# Mutating an antibody Fv against ferrous iron transport protein A

The target was ferrous iron transport protein A, a small bacterial protein associated with iron uptake.

Target sequence: MLRPLSDLKSGERGIVRELQGGRRLAARLAGLGLTPGALVGVVHNYGRGPLTVAVLHTRVALGLGQAARVLVETTEAER

Starting antibody Fv: VH: QVQLQQPGAELVKPGASVKLSCKASGYIFTNYYMHWVKQRPGHGLEWIGEIDPEDGDTNYNEKIQKKATLTADKSSSTAFMQLSSLTSEDSAVYYCAREASGGALAVWGAGTTVTVSS VL: DILLTQSPAILSVSPGERVSFSCRASQSVSDSLHWYQQRTNGSPRLLIKYASSLESGIPSRFSGSGSGTDFTLSINSVESEDIANYYCQQSKSGTLTFGSGTKLEIK

Predicted complex (target, then binder):
């Protein structure tokens, strides 16, 4: 099931499947490790302001507008 | 409630510039992309471009003549579009629209009708 | 970039009839296809997002289907308030595009 990364709650994880938006935004997100196939976890999402995600063993802050363009698949049924 | 306020009308002379405003309220301005859409009378919707108010980054429709420059002022929660070198082809309604997620435009202003008089 | 073709340009139906609007993309947009209603002198109104997800506050007589290149918006039983233009819009690419629209008329 594809969901915007901005819709995942704190503690949820997903696999990046699509990046929507222009080439410049896609390049920035790819530079952070947000590429198709990457595992991403939401560390903090308070529903307002930037969310903190874990990707490639690092933590990054991501604006909600940018996160809303990262589509992830939530596939962990046995968590 | 989430609102986007646009002035109703602008009358401008050919060759001039106009700066259209879109004042956001009811949400955190920097959390969502802002889009601008043109609609000429009797025509459909044409995407002009977008701005991320968080960092000011813009992306424009490359398939049309660039007339627009998008900016955003965080302190007033206002997005702006400047249209330059106006001709009668630029007479249209211009909407601002806030992206919810994934490029779906959930909130629209009422539009500003720009009339370029000859 | 991605061209969206809507057909027909005008649909004329009686109240209570089912109507369907077609949108075809020149290349796959996956599920990144959204539908809008615009009444005369009104702003566009988001109806359906991601091909089939009904936007909050939109009547359940509206539905969307499709994926990839062929998409359909349906009104199960048309009401007089549904007189409007209907547009599809894709967000798969960095350049958003709208279809040319289909006008719904009520006989």
């Amino acid at each position: 099931m594809l969901r915007p990364l901005s819709d995942l709650k704190s503690g949820e994880r997903g696999i990046v499947r699509e990046l929507q938006g222009g080439r410049r935004l896609a390049a920035r997100l790819a530079g952070l490790g947000l590429t198709p196939g990457a595992l991403v976890g939401v560390v903090h999402n308070y529903g307002r302001g930037p969310l903190t995600v874990a990707v490639l063993h690092t933590r990054v802050a991501l604006g909600l507008g940018q996160a809303a363009r990262v589509l992830v698949e939530t596939t962990e049924a046995e968590r | 409630q989430v609102q986007l306020q646009q002035p109703g009308a602008e009358l401008v002379k050919p060759g001039a510039s106009v700066k259209l405003s879109c004042k956001a309220s009811g949400y955190i301005f920097t959390n969502y992309y802002m889009h601008w859409v043109k609609q000429r009378p009797g025509h459909g919707l044409e995407w002009i471009g977008e701005i991320d108010p968080e960092d000011g980054d813009t992306n424009y429709n490359e398939k049309i003549q660039k007339k627009a420059t998008l900016t955003a002022d965080k302190s007033s929660s206002t997005a702006f579009m400047q249209l330059s070198s106006l001709t009668s082809e630029d007479s249209a309604v211009y909407y601002c629209a806030r992206e919810a997620s994934g490029g779906a435009l959930a909130v629209w202003g009422a539009g500003t009708t720009v009339t370029v008089s000859s | 970039d991605i061209l969206l073709t809507q057909s027909p340009a005008i649909l004329s139906v009686s109240p209570g009839e089912r109507v369907s609007f077609s949108c075809r993309a020149s290349q796959s947009v996956s599920d990144s296809l959204h539908w809008y209603q615009q009444r005369t002198n009104g702003s566009p109104r988001l109806l359906i997002k991601y091909a089939s997800s009904l936007e909050s506050g939109i009547p359940s007589r509206f539905s969307g289907s499709g994926s990839g290149t062929d998409f359909t918006l349906s009104i199960n039983s048309v009401e007089s308030e549904d007189i409007a233009n209907y547009y599809c819009q894709q967000s798969k690419s960095g350049t958003l595009t709208f279809g040319s629209g289909t006008k719904l008329e009520i006989k």

Numbering runs sequentially along each chain, rather than by an antibody scheme. The site on the target took in a helical stretch from Leu64 to Arg69, another bearing Arg24 and Arg28, a strand with Glu18 and Gln20, and neighbouring loops. All structures and binding effects here were computed, so they are plausible estimates rather than measurements. Each candidate was built on, and compared with, the best design so far, called the working design.

## 1. Heavy-chain Tyr33Ile

The call for heavy-chain Tyr33Ile was that predicted binding went down. In CDR-H1, Tyr33 had packed on the target's Gly65 and Arg69, whereas the isoleucine variant could not be placed with confidence. Glycine leaves a helix surface exposed to a flat ring, which a branched side chain probably covered less well. Tyrosine stayed.

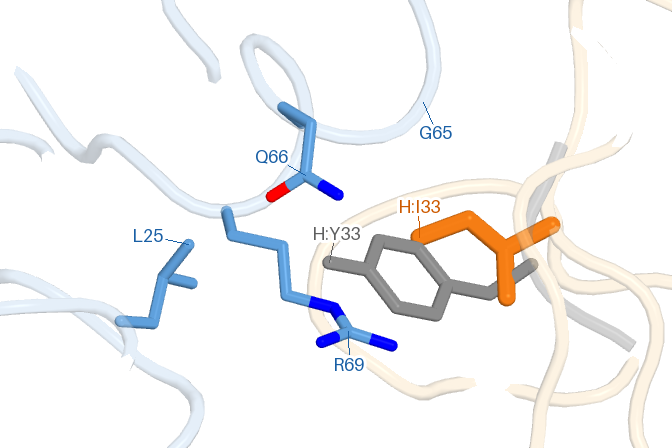
Heavy-chain Tyr33Ile near target Gly65 and Arg69, with the old side chain gray, the new one orange and target residues blue. The close-ups each come from a single predicted structure, whose polar contacts are dashed; the text follows the consensus of the predictions, so the two can differ.

## 2. Heavy-chain Asp52Gly + Asn59Thr, light-chain Ser32Asn

In the variant with heavy-chain Asp52Gly + Asn59Thr and light-chain Ser32Asn, the modelled bond with the target was weaker. Asp52 and Asn59, both in CDR-H2, had only grazed the target's Gln66 and Gly22, respectively, while Ser32 in CDR-L1 had hydrogen-bonded to its Gln20. No reliable arrangement emerged, and the loss could not be assigned to any one mutation. None was kept.

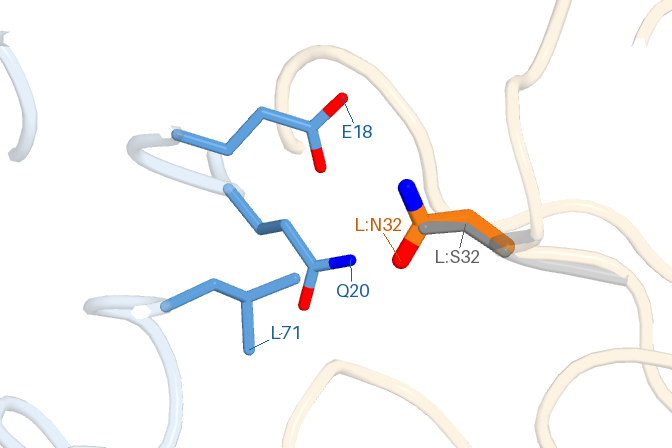
Light-chain Ser32Asn, laid onto the earlier design's pose, near target Glu18, Gln20 and Leu71.

## 3. Light-chain Asp31Asn

For light-chain Asp31Asn, predicted binding improved. This CDR-L1 aspartate had made no steady contact, and the asparagine just brushed the target's Leu2. Elsewhere, heavy-chain Asn59 began packing on target Gly22, while heavy-chain Ser101 lost its packing on Pro4 and heavy-chain Gly102 its backbone hydrogen bond with Ala68.

These contacts did not clearly explain the gain, though removing a negative charge from a loop facing the target's Glu18 may have helped. This candidate became the working design.

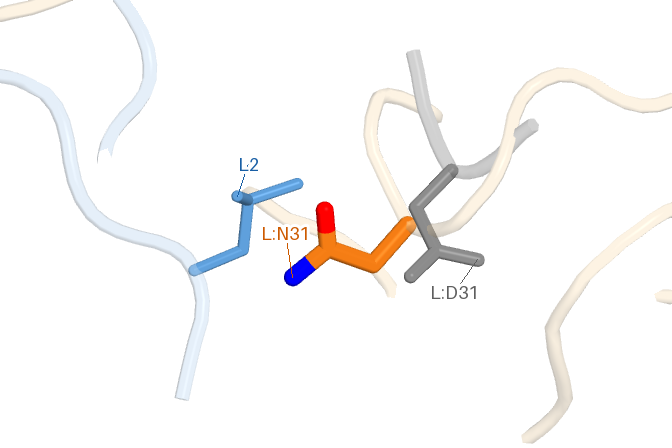
Light-chain Asp31Asn beside target Leu2.

## 4. Light-chain Lys92Arg

In a word, the forecast for light-chain Lys92Arg was worse. Lys92 in CDR-L3 had both packed on the target's Glu18 and formed a salt bridge with it. Arginine preserved the bridge but not the packing, and heavy-chain Asn59 no longer packed on target Gly22. Charge alone seemed insufficient, with lysine's slimmer end perhaps fitting better. Lysine was retained.

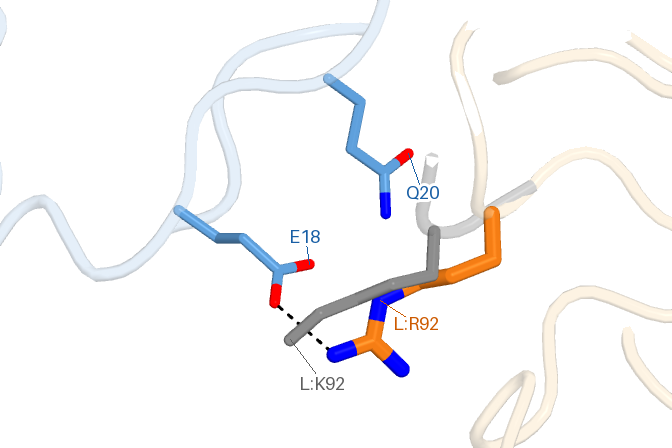
Light-chain Lys92Arg near target Glu18 and Gln20.

## 5. Heavy-chain Asp57Ser, light-chain Ser32Glu + Gly94Arg

The expected effect on affinity of heavy-chain Asp57Ser with light-chain Ser32Glu + Gly94Arg was strongly detrimental. Asp57 in CDR-H2 had formed a salt bridge with target Arg24, Ser32 had bonded to Gln20, and Gly94 in CDR-L3 had lightly touched Gly21 and Gly22.

The variant had no dependable pose. Loss of the bridge, a new acid near target Glu18 or crowding against the glycine loop could each have contributed. The set was dropped.

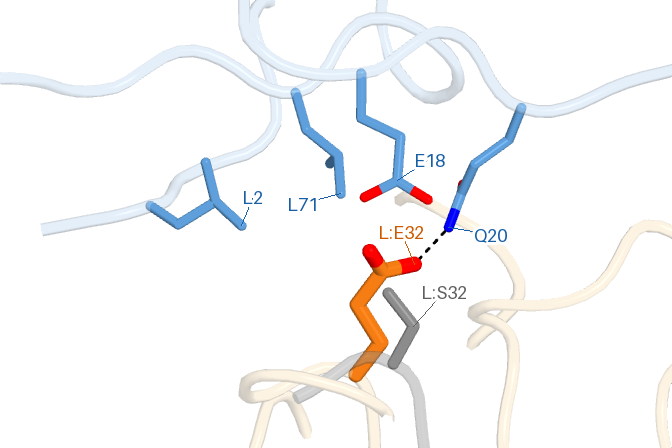
Light-chain Ser32Glu near target Glu18, Gln20 and Leu71.

## 6. Heavy-chain Tyr33Asp

For heavy-chain Tyr33Asp, the call was a steep fall in predicted binding. The packing of Tyr33 on target Gly65 and Arg69 gave way to an unresolved interface. Aspartate can pair with arginine, but heavy-chain Glu50 and Glu99 already did so here, and another acid apparently could not replace the ring's surface. The working design stood.

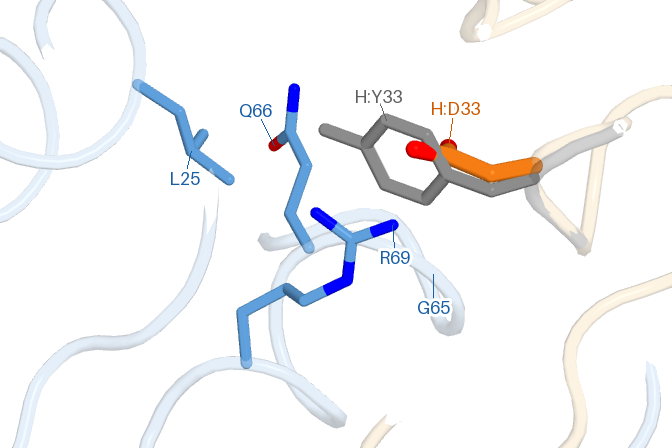
Heavy-chain Tyr33Asp, laid onto the earlier design's pose, near target Gly65, Gln66 and Arg69.

## 7. Light-chain Ser32Asn

With light-chain Ser32Asn alone, the computed association was weaker than in the working design. Serine had hydrogen-bonded to target Gln20, and asparagine reached Glu18 as well. Heavy-chain Asn31 gained a hydrogen bond to the backbone of target Gly47, and heavy-chain Asp57 a salt bridge with Arg28.

However, heavy-chain Asn59 lost its packing on Gly22, and light-chain Lys92 its packing on Glu18. The larger side chain may have shifted the fit, at a cost the added polar contacts did not repay. Serine stayed.

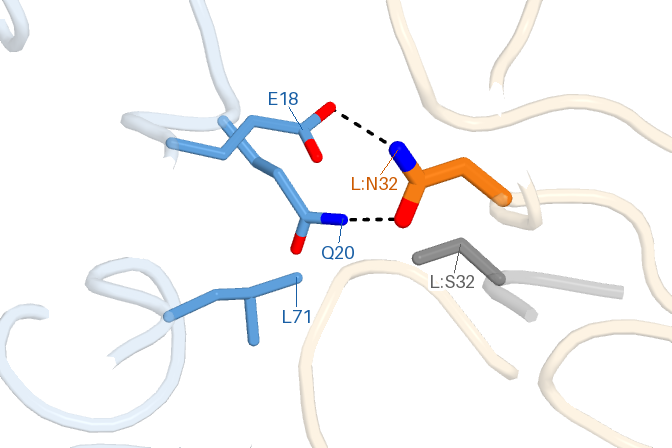
Light-chain Ser32Asn near target Glu18, Gln20 and Leu71.

## 8. Heavy-chain Tyr33Leu

The consequence of heavy-chain Tyr33Leu was that predicted binding worsened sharply. Where tyrosine had rested on target Gly65 and Arg69, leucine yielded no trustworthy placement. Together with the isoleucine result, this suggested that hydrophobicity was not enough, perhaps because an aliphatic group cannot stack against arginine as a ring can. The mutation was discarded.

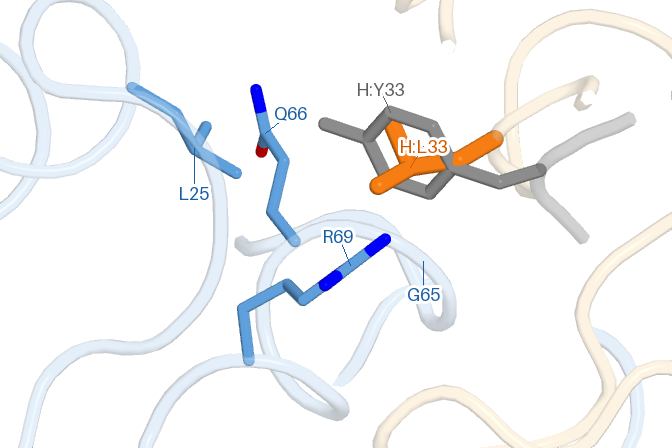
Heavy-chain Tyr33Leu near target Leu25, Gly65 and Arg69.

## 9. Heavy-chain Tyr33Ser

Summed up briefly, the outlook for heavy-chain Tyr33Ser was far worse. Serine kept a hydroxyl but lacked the ring and reach with which tyrosine had covered target Gly65 and Arg69, and the complex could not be modelled convincingly. All the replacements tried here pointed to a need for the large aromatic side chain, which remained.

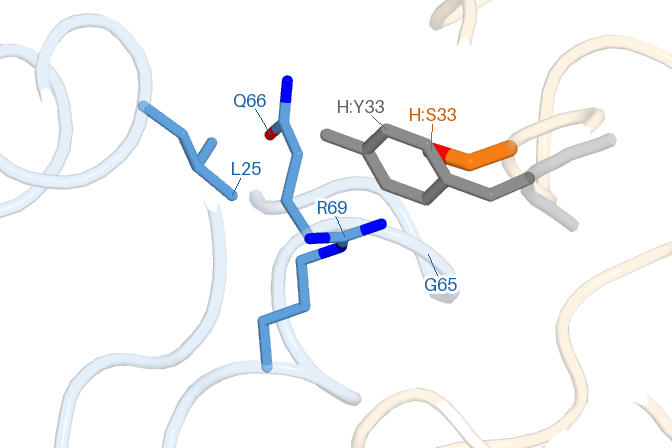
Heavy-chain Tyr33Ser near target Gly65, Gln66 and Arg69.

## 10. Heavy-chain Glu99Tyr

The predicted effect on affinity of heavy-chain Glu99Tyr was severely detrimental. Glu99 in CDR-H3 had formed a salt bridge with target Arg69, and with tyrosine the binding geometry became uncertain. The mutation removed a complementary charge and added bulk near an arginine already covered by heavy-chain Tyr33, either of which might have disrupted the fit. Glutamate was kept.

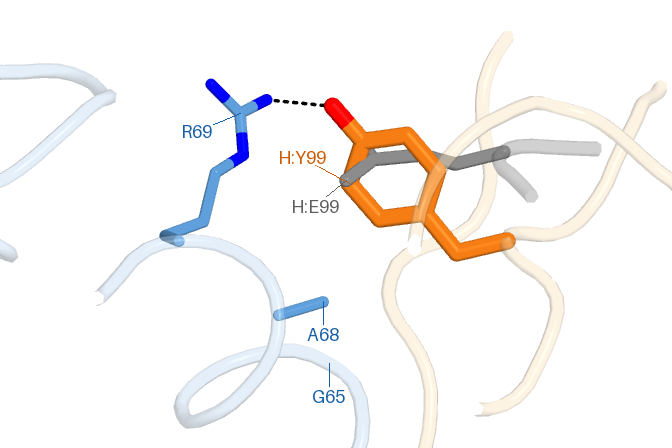
Heavy-chain Glu99Tyr near target Gly65, Ala68 and Arg69.

## 11. Heavy-chain Ser101Leu

The call on heavy-chain Ser101Leu was that modelled binding went up. In the working design, this CDR-H3 serine had hydrogen-bonded to the target's Ser6 and Asp7. Leucine gave up those bonds and packed on target Leu64. Exposed hydrogen bonds compete with water, so covering a nonpolar side chain was plausibly worth more. Leu101 was carried forward.

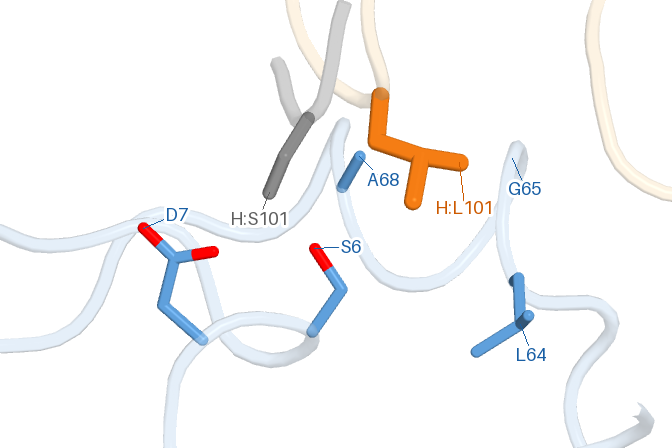
Heavy-chain Ser101Leu near target Ser6, Asp7, Leu64 and Ala68.

## 12. Heavy-chain Leu101Lys, light-chain Ser32Asp + Gly94Pro

In the variant carrying heavy-chain Leu101Lys and light-chain Ser32Asp + Gly94Pro, the predicted interaction was much weaker. Previously, Leu101 had packed on target Leu64, Ser32 had bonded to Gln20, and Gly94 had skimmed Gly21 and Gly22.

No credible pose was found. A charge on the nonpolar patch, an acid near target Glu18 and a stiffened CDR-L3 were all possible causes that this candidate could not separate. It was set aside.

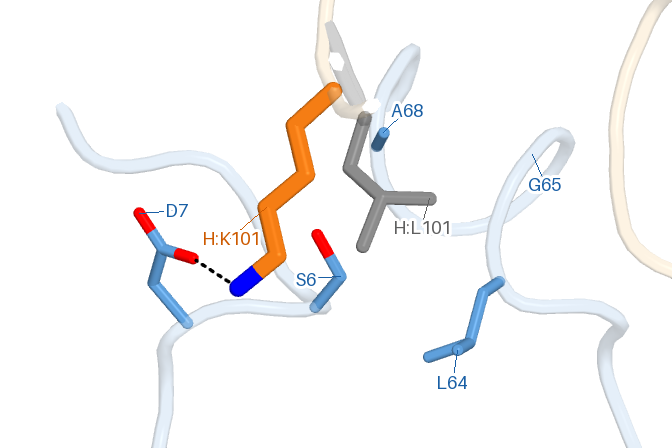
Heavy-chain Leu101Lys near target Asp7, Leu64 and Ala68.

## 13. Heavy-chain Asn59Arg + Leu101Gly, light-chain Ser32Lys

Under heavy-chain Asn59Arg + Leu101Gly and light-chain Ser32Lys, computed binding worsened greatly. The original residues had contacted target Gly22, Leu64 and Gln20, respectively, but their replacements could not be positioned reliably. Glycine offered no side chain to cover Leu64, and the long basic residues may have crowded their sites. Individual effects remained unknown, and the working design was unchanged.

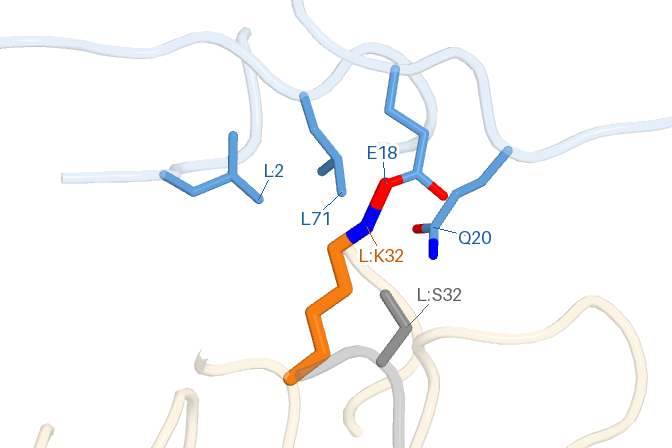
Light-chain Ser32Lys near target Glu18, Gln20 and Leu71.

## 14. Heavy-chain Asn31Asp

A one-word summary of the prediction for heavy-chain Asn31Asp was better. Asn31 in CDR-H1 had packed on target Leu64 and made a backbone-to-backbone hydrogen bond with Gly65. Aspartate preserved both and added a hydrogen bond to the backbone of target Gly49.

A carboxylate is a good acceptor for a backbone NH, and the adjacent target Arg48 may also have favored a negative charge. This candidate became the working design.

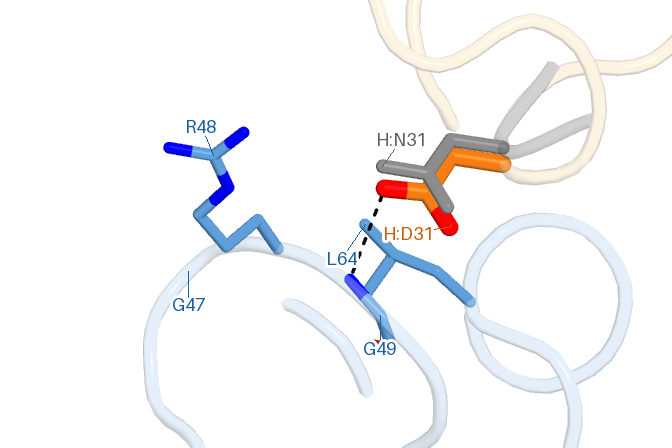
Heavy-chain Asn31Asp near target Arg48, Gly49 and Leu64.

## 15. Heavy-chain Asp57Glu + Leu101Val + Gly102Trp

The expected effect on affinity of heavy-chain Asp57Glu + Leu101Val + Gly102Trp was detrimental. Glutamate maintained the salt bridge with target Arg24, although neighbouring heavy-chain Thr58 lost its backbone hydrogen bond to that residue. Leu101 had by then packed on both Leu64 and Ala68, whereas the shorter valine made no steady contact.

Gly102 had only brushed target Ala68, while tryptophan packed on and hydrogen-bonded to Gln20. The lost contacts may have outweighed the new ones, but no mutation was isolated. None was adopted.

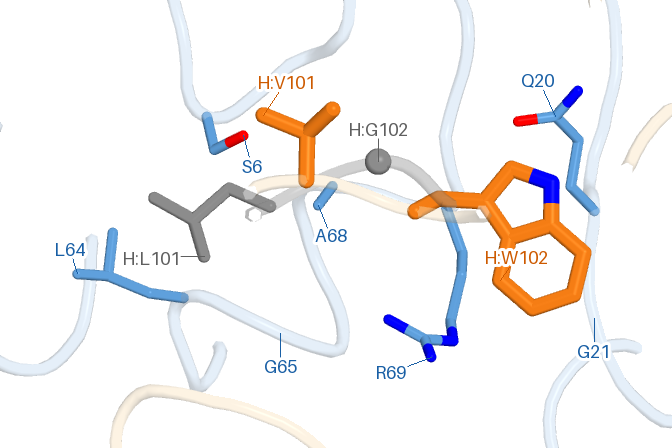
Heavy-chain Leu101Val + Gly102Trp near target Gln20, Leu64 and Ala68.

## 16. Light-chain Ser91His

For light-chain Ser91His, the call was a large drop in predicted binding. Ser91 in CDR-L3 had made only glancing contact with target Gln20, and histidine formed a backbone hydrogen bond to it. That change did not explain the loss, although the bulkier ring may have been hard to accommodate. Serine was retained.

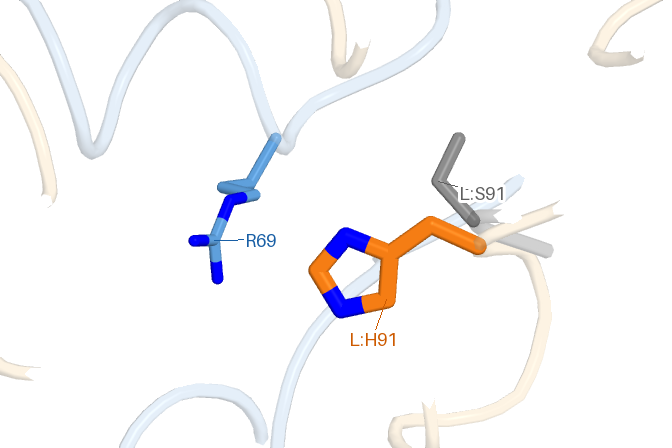
Light-chain Ser91His with target Arg69.

## 17. Heavy-chain Asp52Asn, light-chain Ser30Asn + Thr95Ile

In the variant with heavy-chain Asp52Asn and light-chain Ser30Asn + Thr95Ile, the predicted bond with the target was stronger. Asp52 had been hydrogen-bonding to target Gln66 in the working design, and asparagine merely grazed it. In CDR-L1, Ser30 had lacked a steady contact, while Asn30 hydrogen-bonded to target Glu18. Position 95 in CDR-L3 had no stable contact before or after.

The amide's bond to Glu18 was a plausible contributor, but the gain could be credited only to the set. All were carried forward.

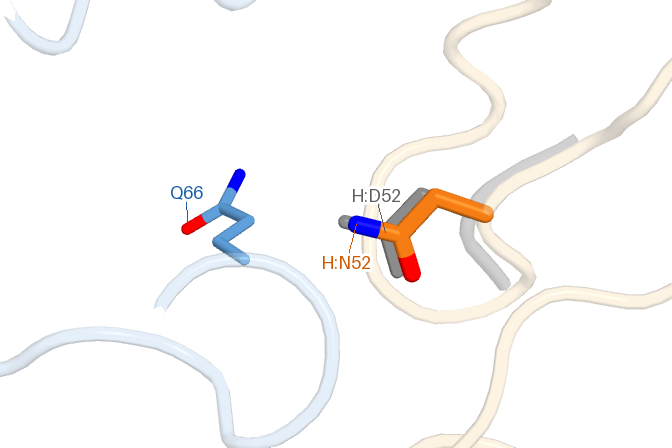
Heavy-chain Asp52Asn beside target Gln66.

## The resulting design

Candidate 17 was the best overall, with a confidently modelled interface and predicted binding far better than at the start. It carried heavy-chain Asn31Asp + Asp52Asn + Ser101Leu and light-chain Ser30Asn + Asp31Asn + Thr95Ile.

Final sequence: VH: QVQLQQPGAELVKPGASVKLSCKASGYIFTDYYMHWVKQRPGHGLEWIGEINPEDGDTNYNEKIQKKATLTADKSSSTAFMQLSSLTSEDSAVYYCAREALGGALAVWGAGTTVTVSS VL: DILLTQSPAILSVSPGERVSFSCRASQSVNNSLHWYQQRTNGSPRLLIKYASSLESGIPSRFSGSGSGTDFTLSINSVESEDIANYYCQQSKSGILTFGSGTKLEIK

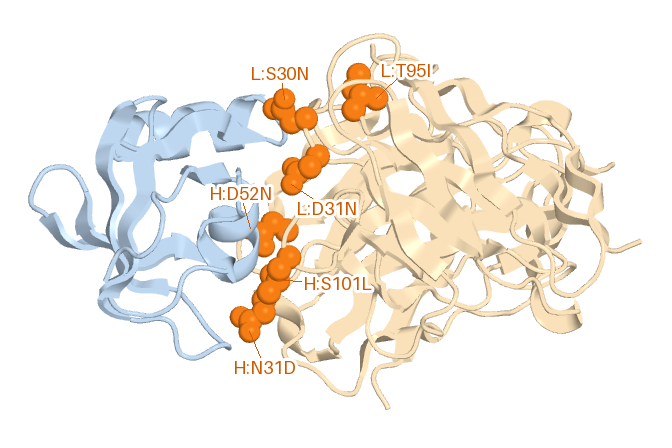
The whole final complex, with the target pale blue, the binder pale orange and side chains that differ from the start as orange spheres.

## What the target wants from a binder

The predictions favored an aromatic and acidic setting for target Arg69: heavy-chain Tyr33 lying on it and Gly65, with heavy-chain Glu50 and Glu99 supplying salt bridges. On the same helix, Leu64 and Ala68 were best served by a nonpolar side chain with leucine's reach at heavy-chain 101. Aspartate at heavy-chain 31 linked that helix to the Gly49 loop.

Further heavy-chain contacts completed the modelled interface, though none was tested alone: Ile28 on target Arg48, Asp55 with Gln66, Asp57 and the Thr58 backbone with Arg24, and Asn59 on Gly22. Along the target's Glu18 and Gln20 strand, the predictions favored light-chain Lys92, a small Ser32 and neutral Asn31, with Asn30 present in the best combination.

They argued against aliphatic, small or acidic replacements for heavy-chain Tyr33, tyrosine in place of heavy-chain Glu99, and larger side chains at light-chain 32, 91 and 92. An added hydrogen bond was no guarantee of better predicted binding, particularly when existing packing was lost.